Engineer: The target is 8-oxo-dGTP diphosphatase from Mobiluncus: MVAAAILDDLDTPTRVLGAQRSYPEQWRGFFEFPGGKTEPGETPEQALRRELREELSLEVELGSRLPGIWPAHGGYDMYVYLARLGLDMVLAPGAAHLSLQWEDLAAPSSLRWLPADYPILTAIRDYFGIAGA

The starting minibinder is: GPLSPAEYQRLRRYLEAFAEAAAREMSEAVAMELLGDVLDPYADDLSDDEADELIDMFESEYRRARRRYERRLARRRRRR

Predicted structure:
């Protein structure tokens, strides 16, 4: 599985975008990094662009893969790619999400993320040398 | 059904990482509530002993990570 850590800036980020899940009921209302499964013949980058277009109507500039491999439900390994919004993108949720909200990287988390995603938040802060508040 | 040894260790490693991250982000009470949400789908897959072991490990890892975080914050205050 692939997911995007969508930042306000790829070099000196201050915020990362959370997508608030609408399903399943157990995880409804929790925030995640948007993404999905790769399809046969897709590169990870192709899969992320397709998923972000389908779910959120977003175009992104992809950066480096965040070092690490994280567990995802269904026994999948998740790979996270740094990203930034394309020009003139409007943030709006699709059917899979209730809302989209920015999380400040320099402060303790204010959003209720999926438990699996808190280690990813830590990894993002560490990657950019951002000390937690 | 019961978790394989590999599945159990994968869950354990996940919970260790979550406990460490949670220590920076939330109180112990909130972290334990989320632990319950994580373990709930495994209710039929974990023995009572396995569930107790994971809960004890999580509490221990959270508290150890929380002490490290608090010492880091105290060190930052002394430098000011």
């Amino acid at each position: 599985m692939v997911a995007a850590a969508i930042l306000d800036d790829l070099d000196t980020p201050t915020r990362v975008l959370g997508a608030q899940r609408s399903y399943p009921e157990q995880w409804r209302g929790f925030f995640e990094f948007p993404g999905g499964k790769t399809e046969p013949g897709e590169t990870p980058e192709q899969a992320l662009r397709r998923e972000l277009r389908e779910e959120l109507s977003l175009e992104v500039e992809l950066g480096s893969r965040l070092p690490g491999i994280w567990p995802a439900h269904g026994g999948y390994d998740m790979y996270v790619y740094l990203a930034r919004l394309g020009l003139d993108m409007v943030l709006a949720p699709g059917a899979a999400h209730l809302s989209l909200q920015w999380e400040d990287l320099a402060a303790p988390s204010s959003l209720r993320w999926l438990p699996a995603d808190y280690p990813i938040l830590t990894a993002i802060r560490d990657y950019f040398g951002i000390a937690g508040a | 059904g019961p978790l394989s040894p590999a599945e159990y260790q994968r869950l354990r490693r996940y919970l260790e990482a979550f406990a460490e991250a949670a220590a920076r982000e939330m109180s112990e009470a909130v972290a334990m509530e989320l632990l319950g949400d994580v373990l709930d789908p495994y209710a039929d897959d974990l023995s009572d002993d396995e569930a107790d072991e994971l809960i004890d490990m999580f509490e221990s890892e959270y508290r150890r990570a929380r002490r490290r975080y608090e010492r880091r914050l105290a060190r930052r205050r002394r430098r000011r």

Analyst: The structures, and whether each mutation moves binding up or down, are computed predictions that no measurement has confirmed.

Engineer: What does Y14W do in the binder's first helix?

Analyst: It ranks about level with the starting design, which stays the reference. Tyrosine rests against target P115 and A116 and hydrogen-bonds to the A116 backbone. Tryptophan keeps both neighbours and reaches target P71 but loses the bond, possibly an even trade.

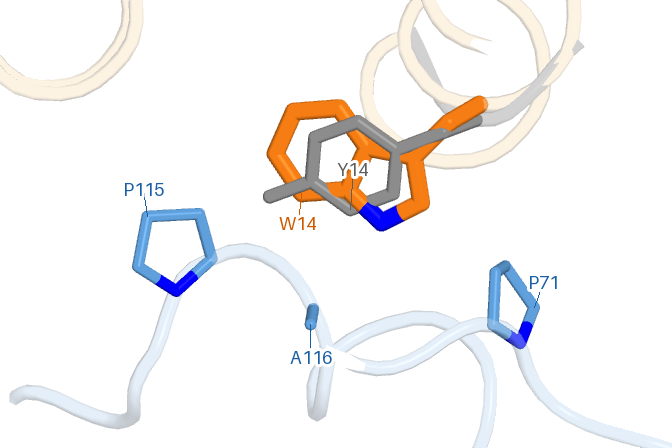
Binder mutation Y14W, with the old side chain gray, the new one orange, and target P71, P115 and A116 blue. Only one of the repeated predictions is pictured each time, with dashes for its possible hydrogen bonds; the discussion ignores those that don't recur across predictions.

Engineer: How about R10G in that helix, with M26V in the following loop?

Analyst: The pair is predicted to be harmless, and the reference stands. Glycine gives up arginine's contact with target G75 and its hydrogen bond to the Y76 backbone, while valine, like methionine, meets target Y118. Binder E25 gains contacts with target S109, L121 and T122, which may compensate.

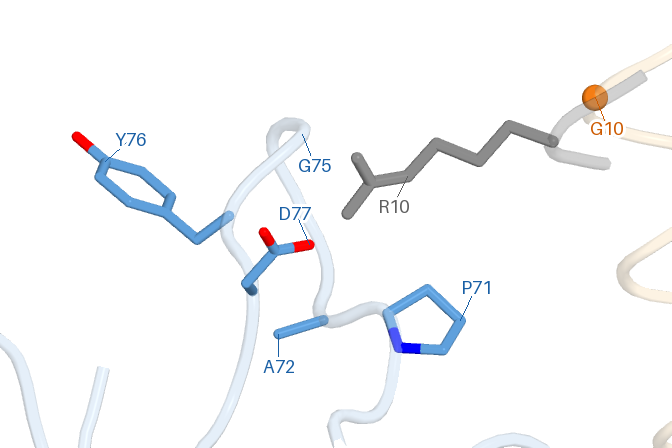
Binder mutation R10G beside target P71, G75, Y76 and D77.

Engineer: And A17L, also in the first helix?

Analyst: This mutant ranks far higher and becomes the reference. Alanine only grazes target P119, whereas leucine spans target P71 and P119. Filling the space between these nonpolar rings probably explains the gain, which comes even though binder Y14 loses its hydrogen bond to target A116.

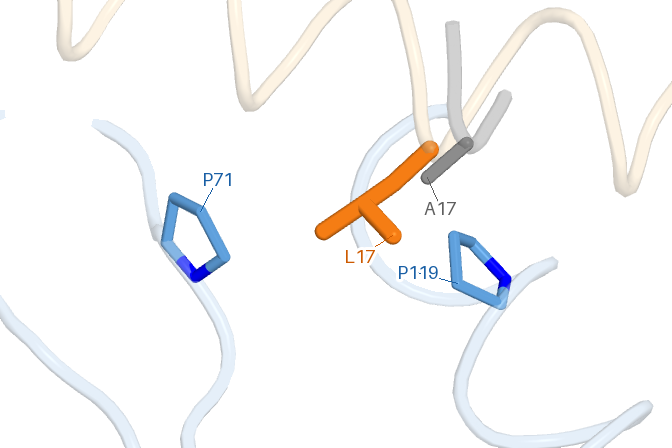
Binder mutation A17L with target P71 and P119.

Engineer: What happens with P41E in the second helix?

Analyst: The modelled interaction gets stronger, so E41 joins L17 in the reference. Proline sits against target Q26, while glutamate lightly brushes target Q26, W27 and H73. A flexible polar side chain may suit these hydrogen-bonding groups, but such faint contacts don't settle the reason.

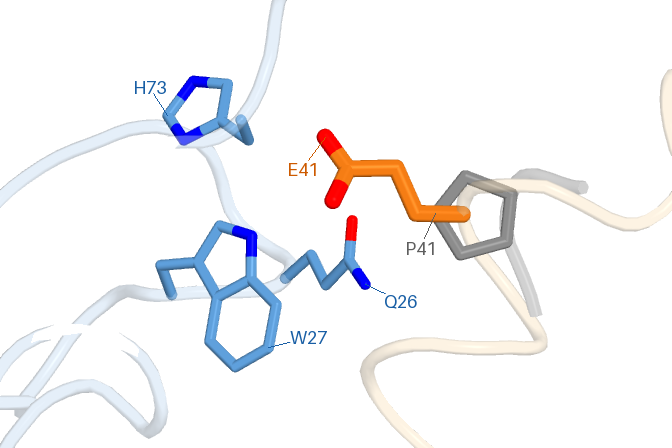
Binder mutation P41E near target Q26, W27 and H73.

Engineer: Suppose the first helix takes A21E and E25L together?

Analyst: They are predicted to be very harmful, and neither is kept. In the reference, binder A21 lies against target Y118 and P119, and binder E25 hydrogen-bonds to target S109 and forms a salt bridge with R125. The mutant can't be placed reliably, so its contacts are unknown. Crowding a charge into alanine's spot could be responsible, as could removing the polar links at position 25.

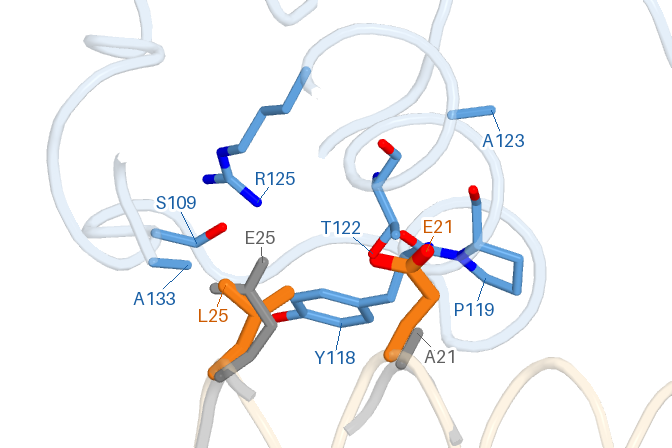
Binder mutations A21E and E25L laid onto the reference pose, with target S109, Y118, P119 and R125.

Engineer: What about L17A with E41G?

Analyst: The mutant ranks far lower, so the reference holds. Alanine still meets target P119 but no longer reaches P71, and glycine retains only a glancing contact with target Q26. Binder R10 also stops resting on target Y76. This fits the earlier benefit of leucine, though the loss can't be divided between the mutations.

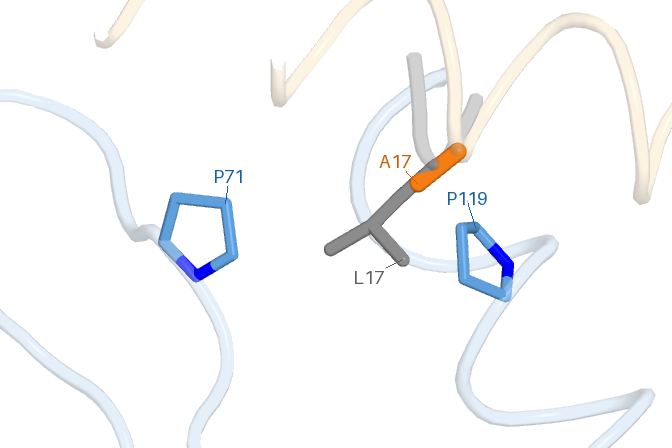
Binder mutation L17A with target P71 and P119.

Engineer: Does E33D in the second helix change anything?

Analyst: The ranking hardly moves, and the reference keeps glutamate. Binder E33 only skims target R112 here, and the shorter aspartate has no lasting contact with the target. There seems to be little to lose.

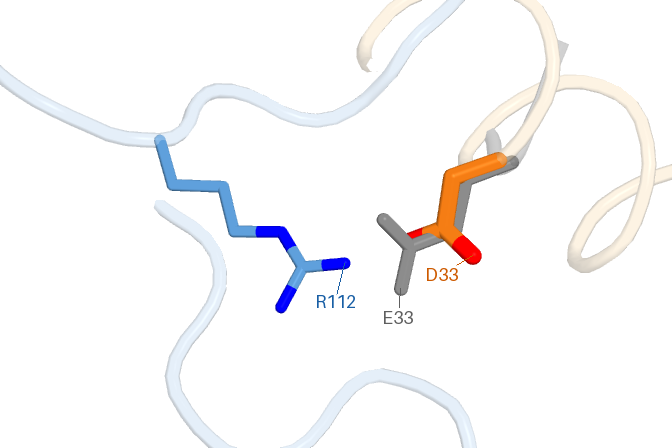
Binder mutation E33D with target R112.

Engineer: How do A21L and E41L fare together?

Analyst: The modelled interaction gets much weaker, and both are dropped. Alanine's fit against target Y118 and P119 and glutamate's light contacts around target Q26 give way to a complex too uncertain to interpret. Both mutants that put a large residue at binder position 21 have now fared badly, suggesting limited room, but neither isolates that change.

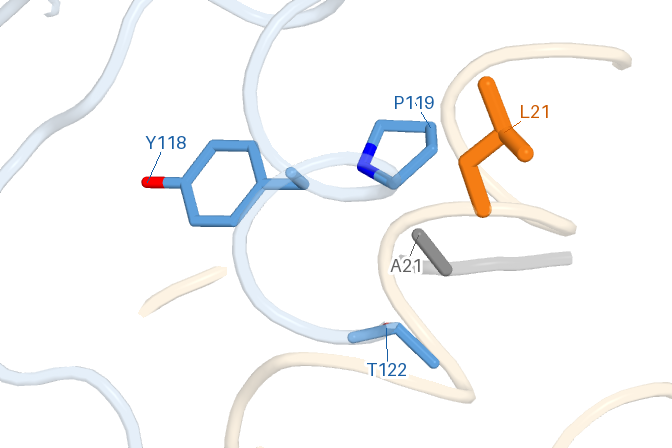
Binder mutation A21L with target Y118, P119 and T122.

Engineer: What comes of E25Y, plus Y69F in the third helix?

Analyst: Predicted binding is about the same, leaving the reference in place. Tyrosine at 25 loses the salt bridge to target R125, but lies along S109, Y118, L121 and R125 and hydrogen-bonds to T122 and R125. Those contacts may substitute for the charge pair. At binder position 69, either ring touches target A133.

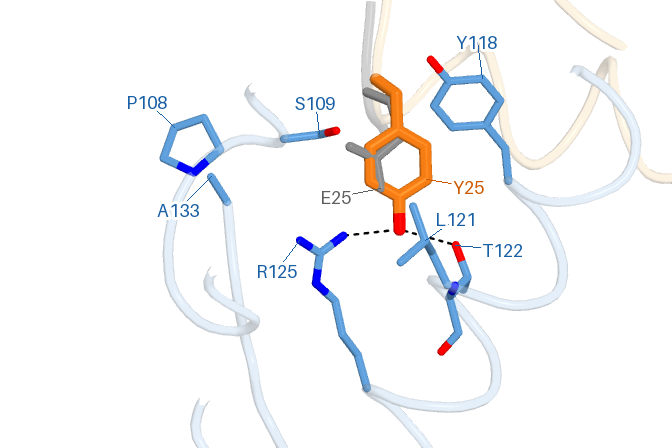
Binder mutation E25Y among target S109, Y118, L121, T122 and R125.

Engineer: And E33D combined with D37Y, both in the second helix?

Analyst: This one ranks alongside the reference and isn't adopted. Binder D37 has a salt bridge to target R112, a hydrogen bond to Q26 and contact with W27. Tyrosine instead lies against target W27, F30 and R112, while binder D33 takes up the salt bridge, perhaps keeping the balance.

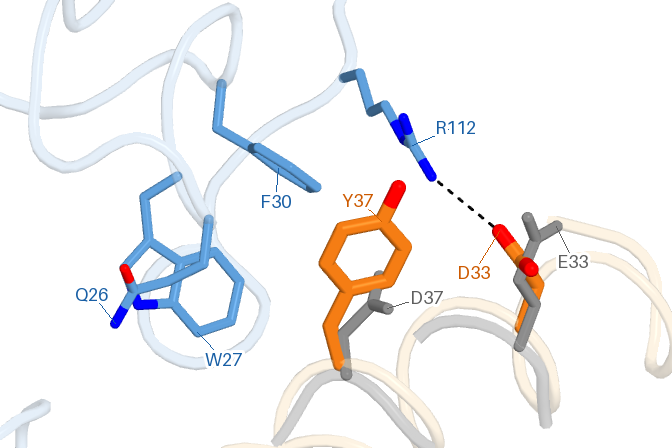
Binder mutations E33D and D37Y with target Q26, W27, F30 and R112.

Engineer: What about A21S, with M32I in the second helix?

Analyst: They are predicted to be harmless but bring no gain, so the reference is unchanged. Serine preserves alanine's contacts with target Y118 and P119 and adds hydrogen bonds to the Y118 backbone and T122. That supports the idea that a small residue fits here. Neither side chain at binder position 32 engages the target consistently.

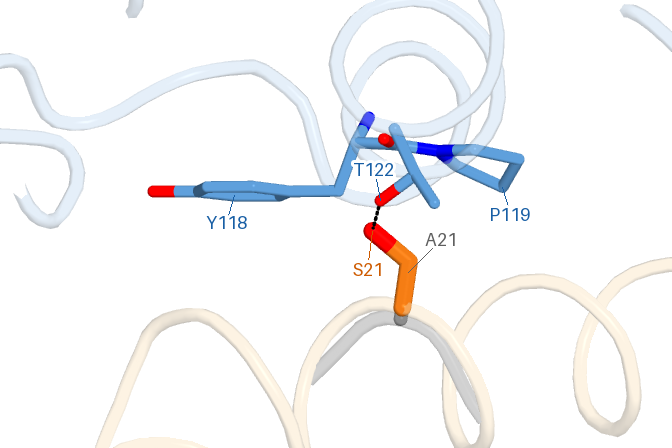
Binder mutation A21S with target Y118, P119 and T122.

Engineer: How does Y14F do when paired with D37M?

Analyst: The pair is predicted to be helpful, and both enter the reference. Phenylalanine keeps tyrosine's contacts with target P71, P115 and A116 and adds H73. Methionine gives up aspartate's polar links to target Q26 and R112 and settles against W27 and F30. Binder V38 and E41 also close in on target W27. Better nonpolar coverage of these rings is a plausible cause, though neither mutation can take the credit alone.

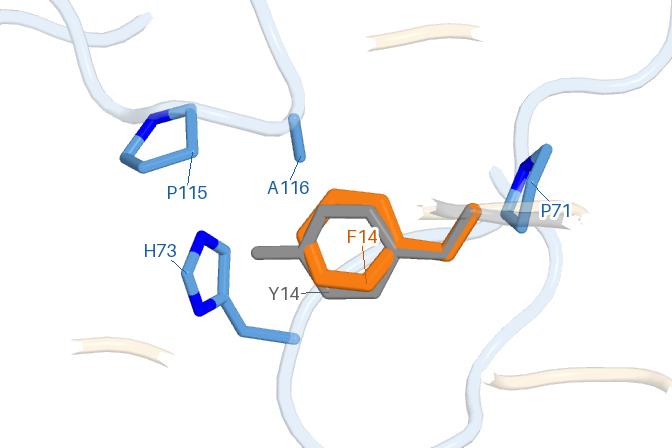
Binder mutation Y14F with target P71, H73, P115 and A116.

Engineer: What does M26W do in the loop?

Analyst: It ranks far lower, so methionine stays. Both side chains lean on target Y118, and tryptophan even adds a hydrogen bond to it, while binder R10 loses its packing against target Y76. The local contacts don't explain so large a drop. The rigid, bulky ring may shift how the binder sits.

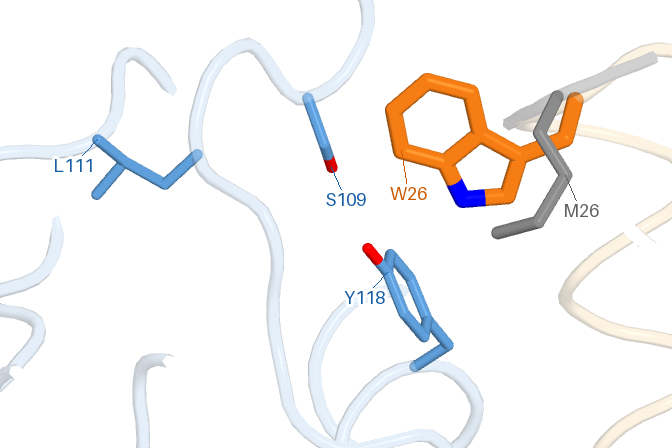
Binder mutation M26W near target S109, L111 and Y118.

Engineer: And R10Y?

Analyst: The modelled interaction is essentially unchanged, and the reference retains R10. Arginine contacts target P71, G75 and Y76, bonds to the backbone there and forms a salt bridge with D77. Tyrosine still meets P71 and G75 and hydrogen-bonds to Y76 and D77. With glycine also tolerated in an earlier pair, this position appears undemanding.

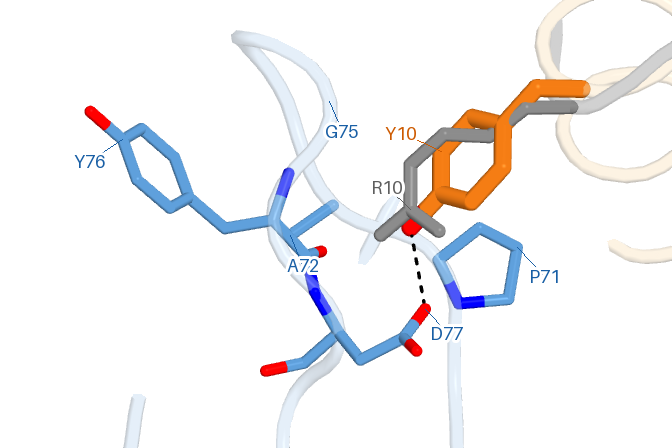
Binder mutation R10Y beside target P71, G75, Y76 and D77.

Engineer: What is the effect of L17E with E25D?

Analyst: The modelled interaction gets weaker, so neither carries forward. Glutamate at 17 only skirts target W70, P71 and P119, where leucine sat firmly against the prolines. Aspartate at 25 preserves the links to target S109, Y118 and R125. That points to lost nonpolar contact at 17 as the likelier cause, without proving it.

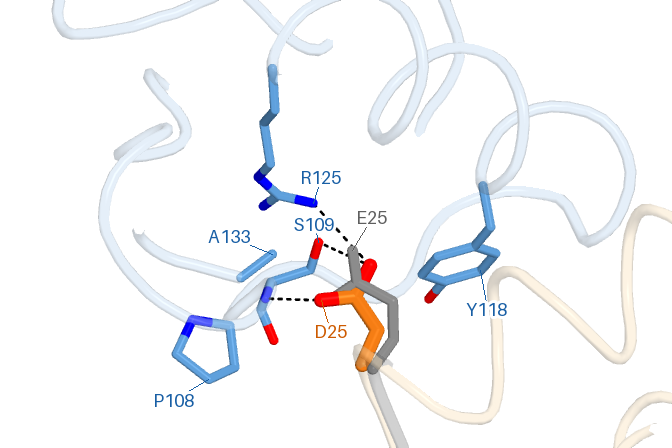
Binder mutation E25D with target S109, Y118 and R125.

Engineer: How about E41P, with D45E in the loop after the second helix?

Analyst: The mutant ranks about the same, and the reference remains. Binder E41 now hydrogen-bonds to target Q26, W27 and H73, whereas proline scarcely reaches Q26. Neither residue at binder position 45 holds a contact with the target. The contacts don't explain why glutamate helped earlier yet seems dispensable here; the changed neighbours or D45E might matter.

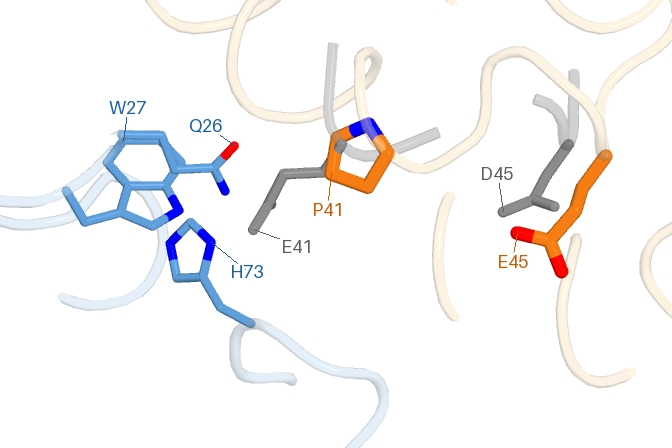
Binder mutations E41P and D45E with target Q26, W27 and H73.

Engineer: Which design comes out best overall?

Analyst: The one carrying Y14F, A17L, D37M and P41E, which ranks far higher than the start and has a confidently predicted interface: GPLSPAEYQRLRRFLELFAEAAAREMSEAVAMELLGMVLDEYADDLSDDEADELIDMFESEYRRARRRYERRLARRRRRR

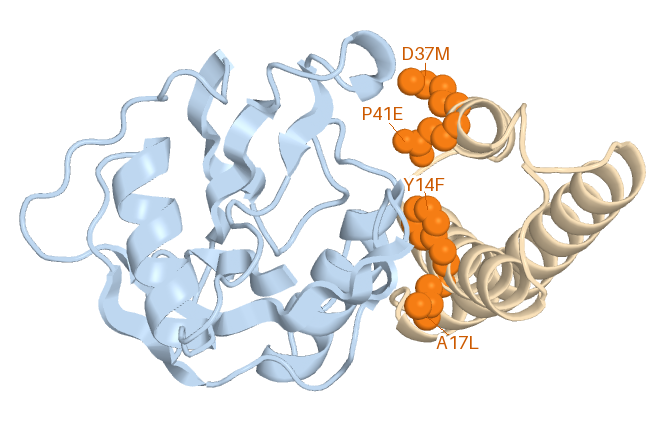
The final complex, with the target pale blue, the binder pale orange and side chains that differ from the start as orange spheres.

Engineer: So what does this target want from a binder?

Analyst: The predictions most clearly favor a nonpolar side chain such as leucine at binder position 17, long enough to span target P71 and P119. Around it, binder F14 and F18 cover target P115 and its neighbours, while binder L34, M37 and V38 cover the W27 and F30 patch. F14 and M37 are supported only as a pair, and positions 18, 34 and 38 only by their contacts.

They also favor a small residue at binder position 21, and at 25 one that can bond to target R125, whether acidic or tyrosine. Glutamate at 41 helps in one setting, while 10 and 33 tolerate change. They argue against tryptophan at 26 and, on the evidence of paired mutations, against shrinking or charging position 17 or putting a large side chain at 21.